A tryptophan on a helix of the target, a glutaredoxin-like protein from Protostomia, offers a broad aromatic surface at one side of the binding site. From there the site runs across a loop and several strands to a helical stretch rich in arginine and lysine. The binder is an antibody Fv, with VH and VL each numbered sequentially along the chain.

Target sequence: MILSCQSPPGKRLPELTLYTKTPCPLCDDALEALSPALHRVTLRKVDITLPENRRWYKLYRYDIPVFHLNGAFLMKHRGDMKVLLEALEAWEGAESR

Starting binder: VH: QVQLVESGGGLIQPGGSLRLSCAASGFAFKLENMSWVRQAPGKGLEWVSVIDNRGNINYADSVKGRFTISRDNSKNTLYLQMNSLRAEDTAVYYCARLNETGQSFEYWGQGTLVTVSS VL: QSALTQPPSASGSPGQSVTISCTGTSSDDDLEEAISWYQQHPGKAPKLMIYEDSKRASGVPDRFSGSKSGNTASLTVSGLQAEDEADYYCSSTDPETLSSVFGGGTKLTVL

Computed backbone of the complex, before any changes:
Amino acid sequence: MILSCQSPPGKRLPELTLYTKTPCPLCDDALEALSPALHRVTLRKVDITLPENRRWYKLYRYDIPVFHLNGAFLMKHRGDMKVLLEALEAWEGAESR
Amino acid sequence: QVQLVESGGGLIQPGGSLRLSCAASGFAFKLENMSWVRQAPGKGLEWVSVIDNRGNINYADSVKGRFTISRDNSKNTLYLQMNSLRAEDTAVYYCARLNETGQSFEYWGQGTLVTVSS
Amino acid sequence: QSALTQPPSASGSPGQSVTISCTGTSSDDDLEEAISWYQQHPGKAPKLMIYEDSKRASGVPDRFSGSKSGNTASLTVSGLQAEDEADYYCSSTDPETLSSVFGGGTKLTVL
């Protein structure tokens, strides 16, 4: 029986955005620290050194890793599981009502 | 099922004050960046103000010093206190949520009309 | 943050394509900030059509496309249909301050 993870059609996971560069060992470490909860998000990586991301380079070049959740700032410098879990619980609670 | 419902609009004389509210539901309000956008009758959209999820605030120059945006995360409500109202503040006021990289307005309310007239 | 200039009107016949421009006018040579596009029918709230210059919002048909080059962003509506008759606004948002500007709007008429 697979009912515990089922959601209505059209329900989506929040997008977790990692602002990073290649290579970024600190970014890799931050993401690894969050790995137990990554199945609860859609992960998007933004390489701030690419030409199309110059606005993010100007904003975040000294702060990466930076995480946004569903477009809004979440945390920077590290992957803090407590911060992510609290945000996910809030988001999932609002989604389920 | 994201919903944004504005209220508090009405008719007011120049120099008066109104407080607009936006009741939010269907999303984790405290995590999101929220904005007010207005539209004068027959005119285009004009951004008014933003408050981010950390409480940082910015205003359009046309309202700075007269309008105050605020939020109450325990009530899932966004506010706009409008003081020293002028005829040019006459508009439909929309509550909007920033989404998808925080740079676009994906969700909008239906708007509440503010009319400033003698 | 650049002011955004749009033509006040545009028109095309059913089945044709129309392109609406959005041009920056301030101190930057190029539009660096992401451009979004909104459709508004009379009496309705705006609807997000395009974000991050060229990405379609959920449920937006692929006949709507966006692009950006230099200081100009463009919205192209192909295969024009009667329901495309509306006002269209471009917008940019500063990622640091979250301050936004809107273009003046373009009334699209389907002939």
């Amino acid at each position: 029986m697979i009912l515990s993870c089922q959601s209505p059609p059209g329900k989506r996971l929040p997008e977790l955005t990692l602002y990073t560069k290649t290579p970024c060992p600190l970014c890799d470490d931050a993401l690894e620290a969050l790995s137990p909860a990554l199945h609860r998000v859609t992960l998007r990586k933004v390489d701030i050194t690419l030409p199309e991301n110059r606005r993010w380079y100007k904003l975040y070049r000294y702060d990466i890793p930076v995480f946004h959740l569903n477009g809004a700032f979440l945390m920077k410098h590290r992957g803090d599981m407590k911060v992510l879990l609290e945000a996910l619980e809030a988001w999932e609670g609002a989604e389920s009502r | 099922q994201v919903q944004l419902v504005e209220s508090g609009g009405g008719l007011i004389q120049p120099g008066g004050s109104l407080r607009l509210s936006c009741a939010a539901s269907g999303f984790a309000f405290k995590l999101e960046n929220m904005s007010w956008v207005r539209q004068a009758p027959g005119k285009g959209l004009e951004w008014v103000s933003v408050i981010d999820n950390r409480g940082n605030i910015n205003y359009a120059d046309s309202v700075k010093g007269r309008f105050t945006i605020s939020r109450d995360n325990s009530k899932n409500t966004l506010y706009l206190q409008m003081n020293s109202l002028r005829a040019e503040d006459t508009a439909v006021y929309y509550c909007a949520r920033l989404n998808e990289t925080g740079q676009s307005f994906e969700y909008w309310g239906q708007g509440t009309l503010v009319t400033v007239s003698s | 943050q650049s002011a955004l200039t749009q033509p006040p009107s545009a028109s095309g016949s059913p089945g044709q394509s129309v392109t609406i421009s959005c041009t920056g006018t301030s101190s930057d040579d190029d539009l660096e900030e992401a451009i979004s596009w909104y459709q508004q029918h009379p009496g309705k709230a705006p609807k997000l059509m395009i974000y991050e210059d060229s990405k379609r919002a959920s449920g937006v048909p692929d006949r709507f496309s966006g692009s950006k080059s230099g200081n100009t962003a463009s919205l192209t509506v192909s295969g024009l249909q009667a329901e495309d008759e509306a006002d269209y606004y471009c917008s940019s948002t500063d990622p640091e301050t979250l301050s936004s500007v809107f273009g003046g709007g373009t009334k699209l008429t389907v002939l």

All structures and outcomes here come from computation, not measurement. Each variant makes one swap in the parent sequence, meaning the best design so far, and is judged against it.

The first variant is VH F27R, in CDR-H1, where the phenylalanine grazes target A94. Predicted binding deteriorates sharply. The model finds no reliable placement for the binder, so there are no new contacts to read. The ring may support the loop's shape in a way a flexible, charged chain cannot.

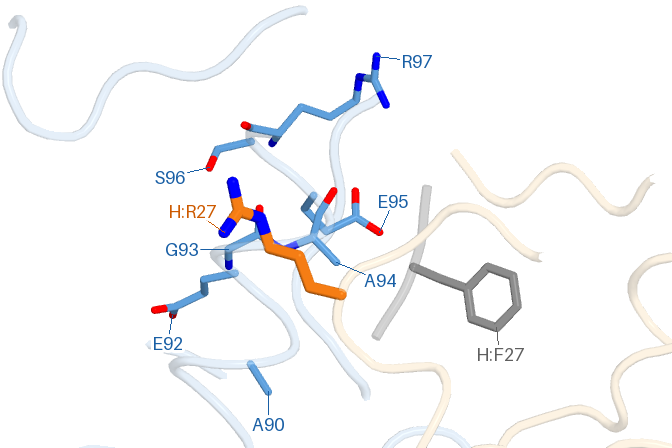
Overlay of VH F27R near target A90, A94 and E95, with the old side chain gray, the new one orange and target residues blue. In every panel, a dashed line is a polar contact in that particular model; the text goes by what most predictions agree on, which may be fewer bonds.

VH R54Y replaces a CDR-H2 arginine that lies against target F73, on a strand. The swap is expected to lower affinity greatly, and the docking becomes uncertain. Tyrosine might seem a natural partner for phenylalanine, but arginine's reach or its flat, charged tip may matter more.

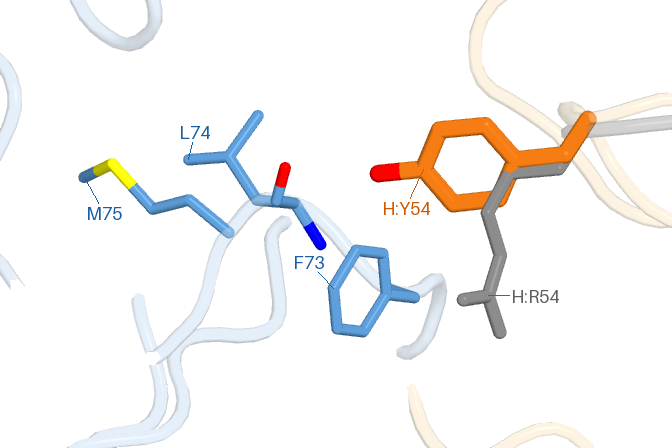
Overlay of VH R54Y beside target F73, L74 and M75.

VH N33R lengthens a CDR-H1 residue that just reaches target A72. The complex is likely far looser than with the parent sequence, and no dependable structure emerges. There may be too little room for arginine so near the target's strand.

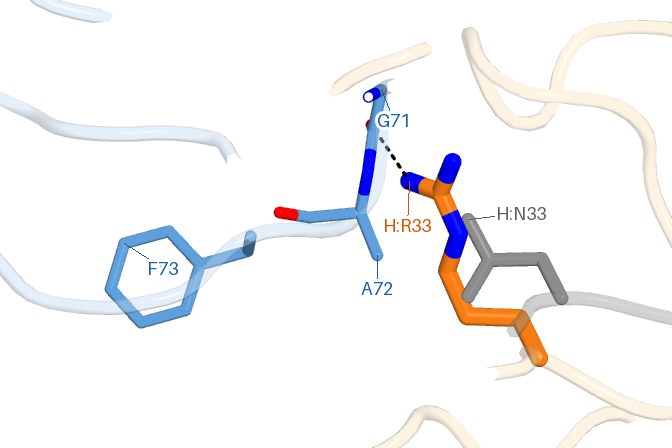
VH N33R with target G71, A72 and F73.

In CDR-H2, VH N53L alters an asparagine that hydrogen-bonds to the backbone of target F73. It shifts predicted binding strongly for the worse, leaving the binder's position unresolved. Leucine is similar in size but cannot make that bond, and would probably leave a backbone group without a partner.

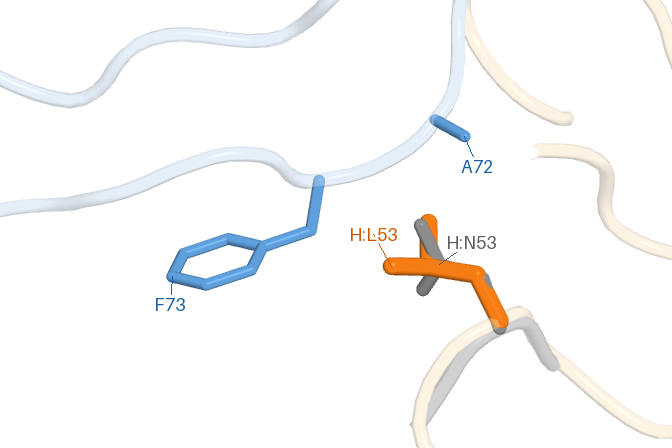
Overlay of VH N53L next to target A72 and F73.

VH G26L adds a side chain to a CDR-H1 glycine that brushes target A94. Modelled binding deteriorates severely, with no trustworthy arrangement of the complex. So light a contact does not explain this; the loop may need a backbone conformation that glycine adopts easily.

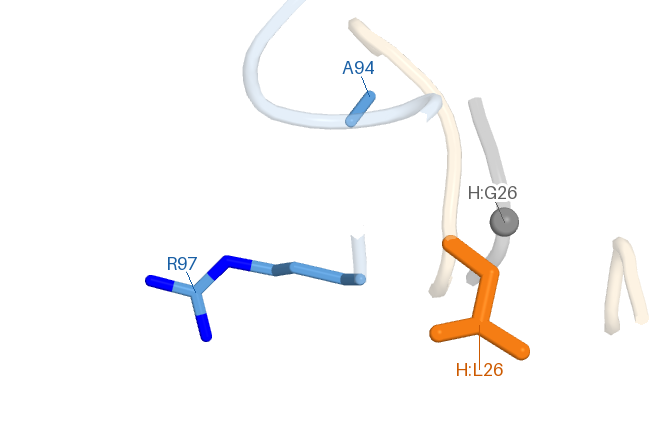
VH G26L near target A94 and R97.

VH R54I returns to the arginine resting on target F73. Affinity is expected to fall steeply, and again the binder cannot be placed with confidence. Since both an aromatic and a branched aliphatic replacement fare badly, hydrophobicity alone seems insufficient here.

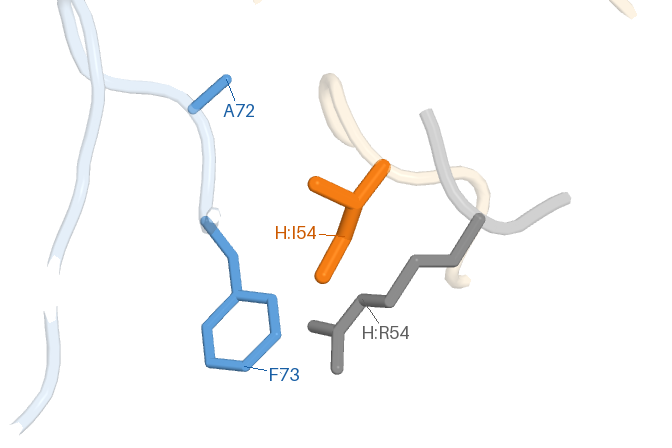
VH R54I beside target A72 and F73.

VL A34G removes a methyl group in CDR-L1 that skims target R55. The complex is likely about as tight as before. Glycine keeps the same marginal contact, suggesting that the methyl contributes little.

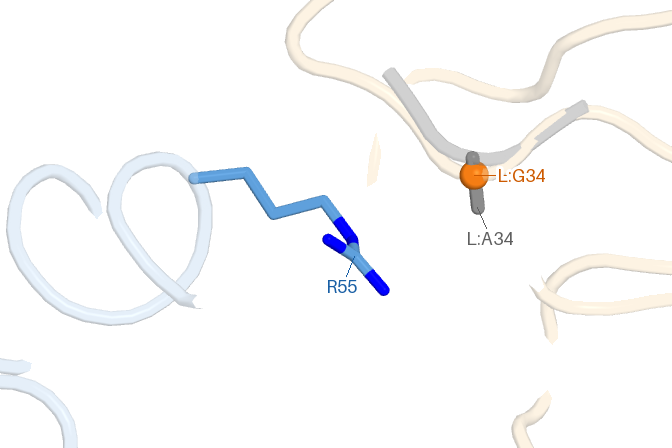
VL A34G with target R55.

VH E32M changes a CDR-H1 glutamate that makes only glancing contact with target N70 and W91, the helical tryptophan. It shifts predicted binding favorably and joins the parent sequence. Methionine packs against both residues, while VH E100 settles onto target N70 and VH N99 loses its hydrogen bond to that residue. A flexible, nonpolar chain probably suits the tryptophan's surface better than a carboxylate, which is costly to strip of water.

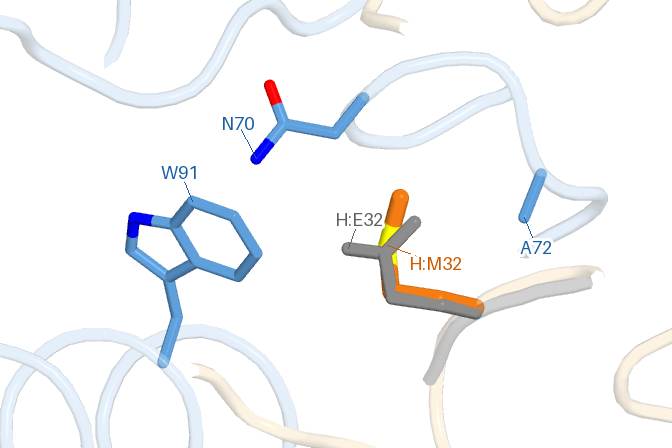
VH E32M among target N70, A72 and W91.

VH F27S shrinks the phenylalanine, which now lightly touches target W91 as well as A94. Predicted binding deteriorates drastically, and the model settles on no credible complex. Neither long arginine nor small serine stands in for the ring, which points to a need for its nonpolar bulk, perhaps to brace CDR-H1.

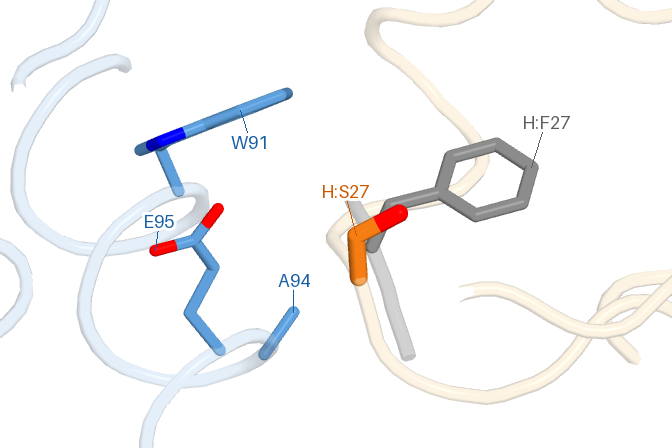
Overlay of VH F27S near target W91, A94 and E95.

VH E100R reverses a charge in CDR-H3, where the glutamate rests on target N70 and shares a backbone-to-backbone hydrogen bond with target G71. The swap is expected to raise affinity, and it is carried forward alongside VH E32M. Arginine preserves the backbone bond, packs against target R12 and E15, and forms a salt bridge with E15. VH F27 also closes onto target W91. Pairing with the acid plausibly outweighs the repulsion from nearby R12.

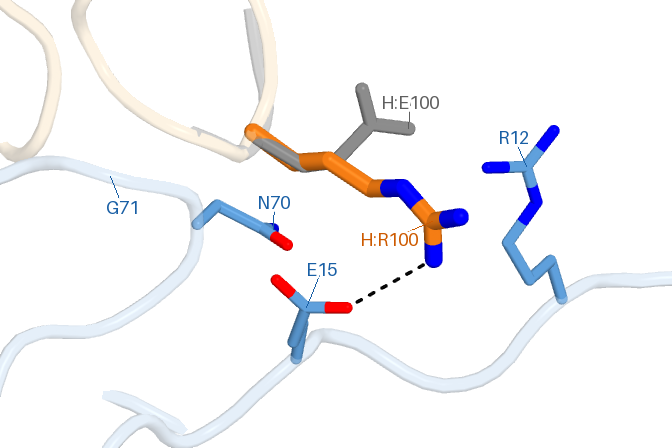
VH E100R with target R12, E15, N70 and G71.

VL A34D puts an acid in place of the alanine at the fringe of target R55. The complex is likely no tighter or looser than with the parent sequence. Aspartate does form a salt bridge with R55, but VH R100 loses its packing and salt bridge with target E15. The changes may cancel, or this position, which also accepts glycine, may simply matter little.

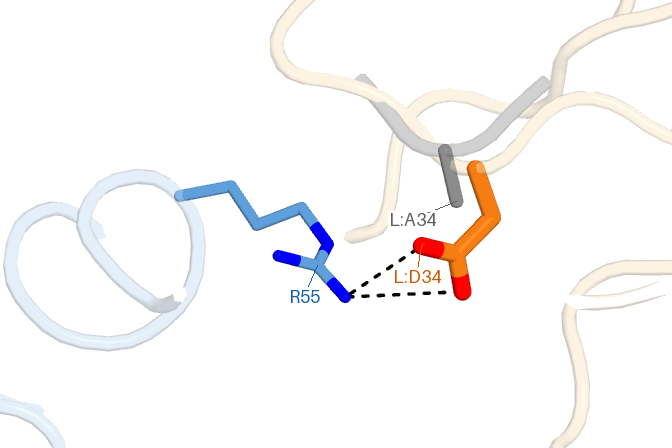
VL A34D with target R55.

VH Q103R replaces a CDR-H3 glutamine that leans on target W56. Predicted binding shifts very unfavorably, and no convincing docking remains. A longer, positive side chain may crowd this spot and be repelled by neighboring target R55.

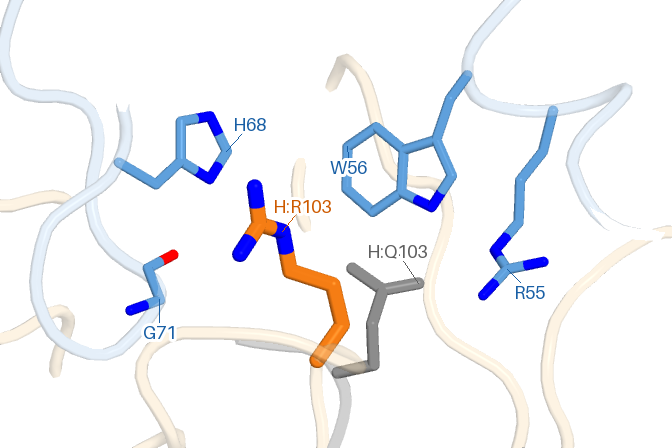
Overlay of VH Q103R among target R55, W56, H68 and G71.

VH K30Y exchanges a CDR-H1 lysine that has only passing contact with target A90. Computed binding remains comparable, so the lysine stays. Tyrosine packs more fully on A90, but covering so small a side chain apparently earns little.

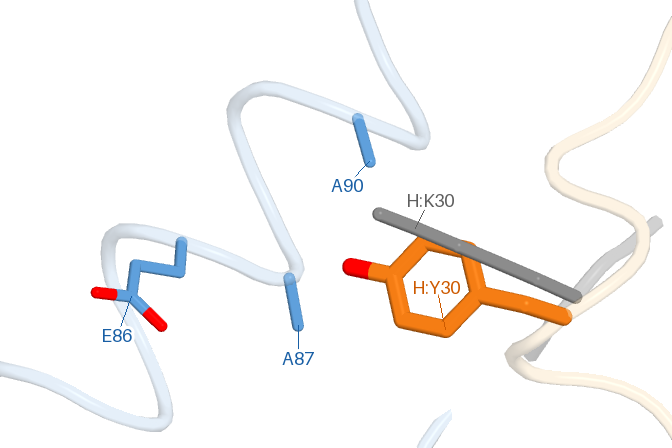
VH K30Y near target E86, A87 and A90.

VL E32Y, in CDR-L1, removes a glutamate that packs on target R54 and forms salt bridges with it and target K58. The swap is expected to lower affinity. Those pairings give way to a backbone hydrogen bond with target R55, and VH R100 loses its bridge to target E15. A neutral ring probably cannot replace an acid facing this basic helix.

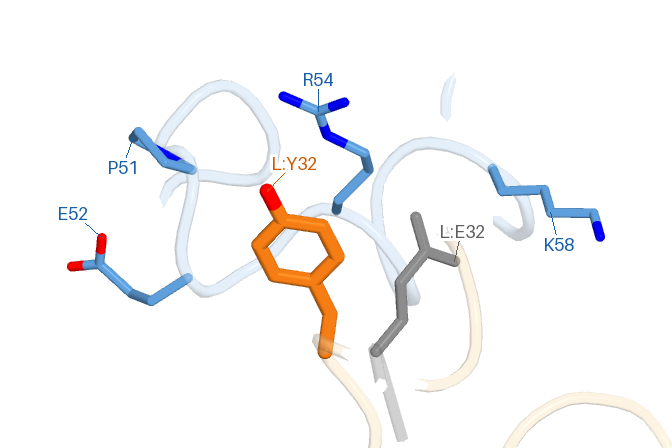
VL E32Y beside target R54 and K58.

VH L31Y enlarges a CDR-H1 leucine seated on target A87. The complex is likely looser than with the parent sequence, although tyrosine reaches target L74 and A90 while keeping A87. The contacts do not explain the decline; the rigid ring may fit less comfortably than leucine.

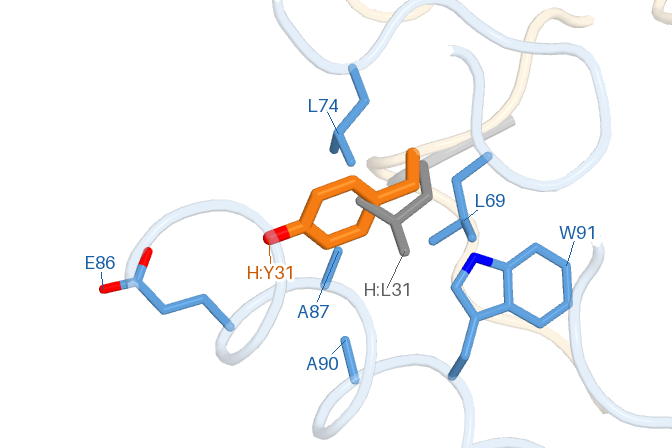
VH L31Y among target L74, A87 and A90.

VL P95A trims a CDR-L3 proline that lies against target R55 and W56. It leaves predicted binding about where it was and is not adopted. Alanine holds both contacts, while VH Q103 gains a hydrogen bond to target R55 and VL E33 packs against that arginine. The proline ring seems dispensable when a small nonpolar group takes its place.

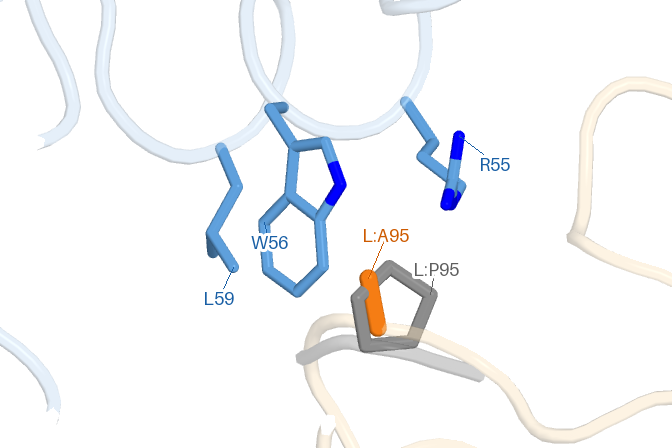
VL P95A with target R55, W56 and L59.

VH L31M offers a more flexible alternative to the leucine on target A87. Modelled binding deteriorates, even though methionine retains A87 and adds target L69. As with tyrosine, touching more residues brings no benefit, suggesting that leucine's compact, branched shape is what fits.

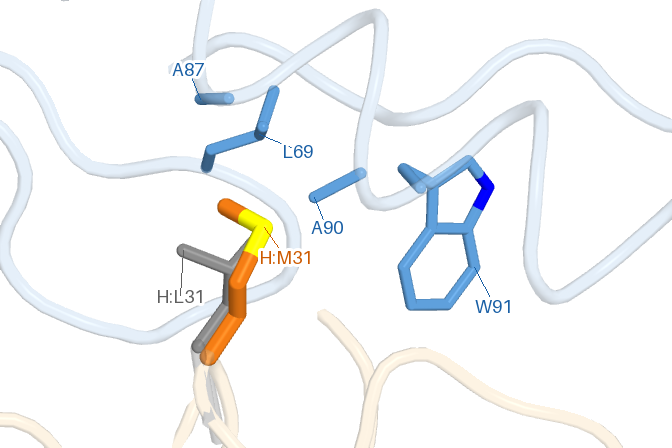
VH L31M near target L69, A87, A90 and W91.

VH G102R gives a side chain to a CDR-H3 glycine that grazes target G71. The swap is expected to raise affinity, and it enters the parent sequence. The new arginine takes over the salt bridge to target E15 from VH R100, which also leaves the vicinity of target R12. VH N33 gains a hydrogen bond to the backbone of target G71, and VH N99 packs against that glycine. These adjustments probably outweigh the like charges now close together: VH R102 with target R44, and VH R54 with target K76.

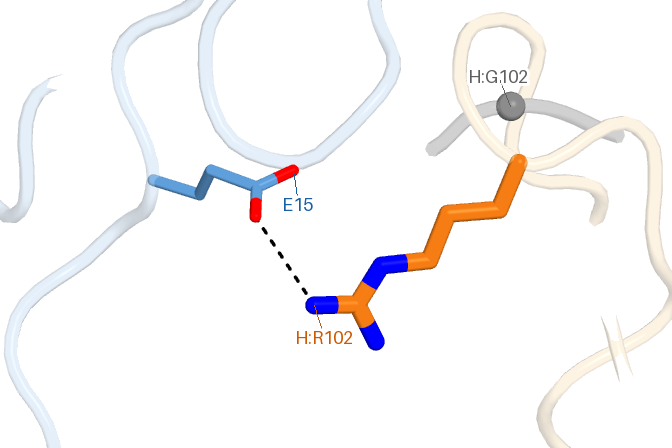
Overlay of VH G102R with target E15.

The best design overall carries VH E32M+E100R+G102R. It is predicted to bind far better than the starting design, and its interface is modelled with confidence.

Final binder: VH: QVQLVESGGGLIQPGGSLRLSCAASGFAFKLMNMSWVRQAPGKGLEWVSVIDNRGNINYADSVKGRFTISRDNSKNTLYLQMNSLRAEDTAVYYCARLNRTRQSFEYWGQGTLVTVSS VL: QSALTQPPSASGSPGQSVTISCTGTSSDDDLEEAISWYQQHPGKAPKLMIYEDSKRASGVPDRFSGSKSGNTASLTVSGLQAEDEADYYCSSTDPETLSSVFGGGTKLTVL

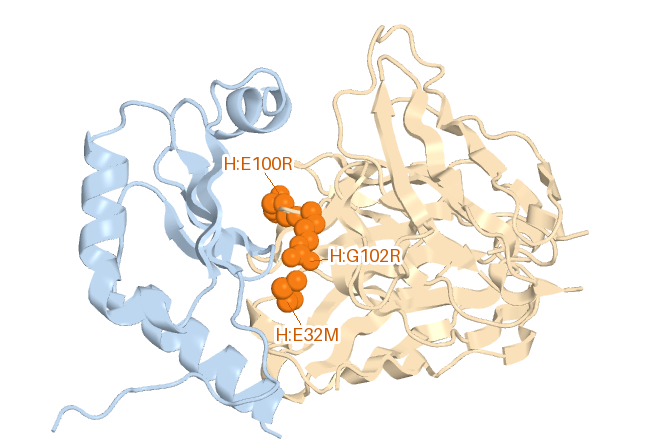
The whole final complex, with the target pale blue, the binder pale orange and the side chains that differ from the start as orange spheres.

The predictions favor a nonpolar CDR-H1 surface against the target helix bearing A87, A90 and W91: phenylalanine at VH 27, leucine at VH 31 and methionine at VH 32, with glycine retained at VH 26. Along target G71 and F73, they favor hydrogen bonds to the backbone from the asparagines at VH 33 and 53 and from the main chain of VH 100. VH R54 is best kept against F73.

Charge is favored where it finds a partner. Arginines suit VH 100 and 102, with the latter pairing with target E15 in the final model. The target's basic helix is better met by glutamate at VL 32, facing K58, and neutral glutamine at VH 103, bonding to R55. VH T101, hydrogen-bonded to target Y19 and H68, and VL E52, paired with target R44, also contribute contacts, though neither is tested. VH 30, VL 34 and VL 95 tolerate the swaps tried without predicted gain.

The predictions argue against arginine at VH 33 or 103, against giving up the ring at VH 27 or the acid at VL 32, and against hydrophobic replacements at VH 26, 53 or 54. They also disfavor trading the leucine at VH 31 for a longer side chain merely to reach more of the target.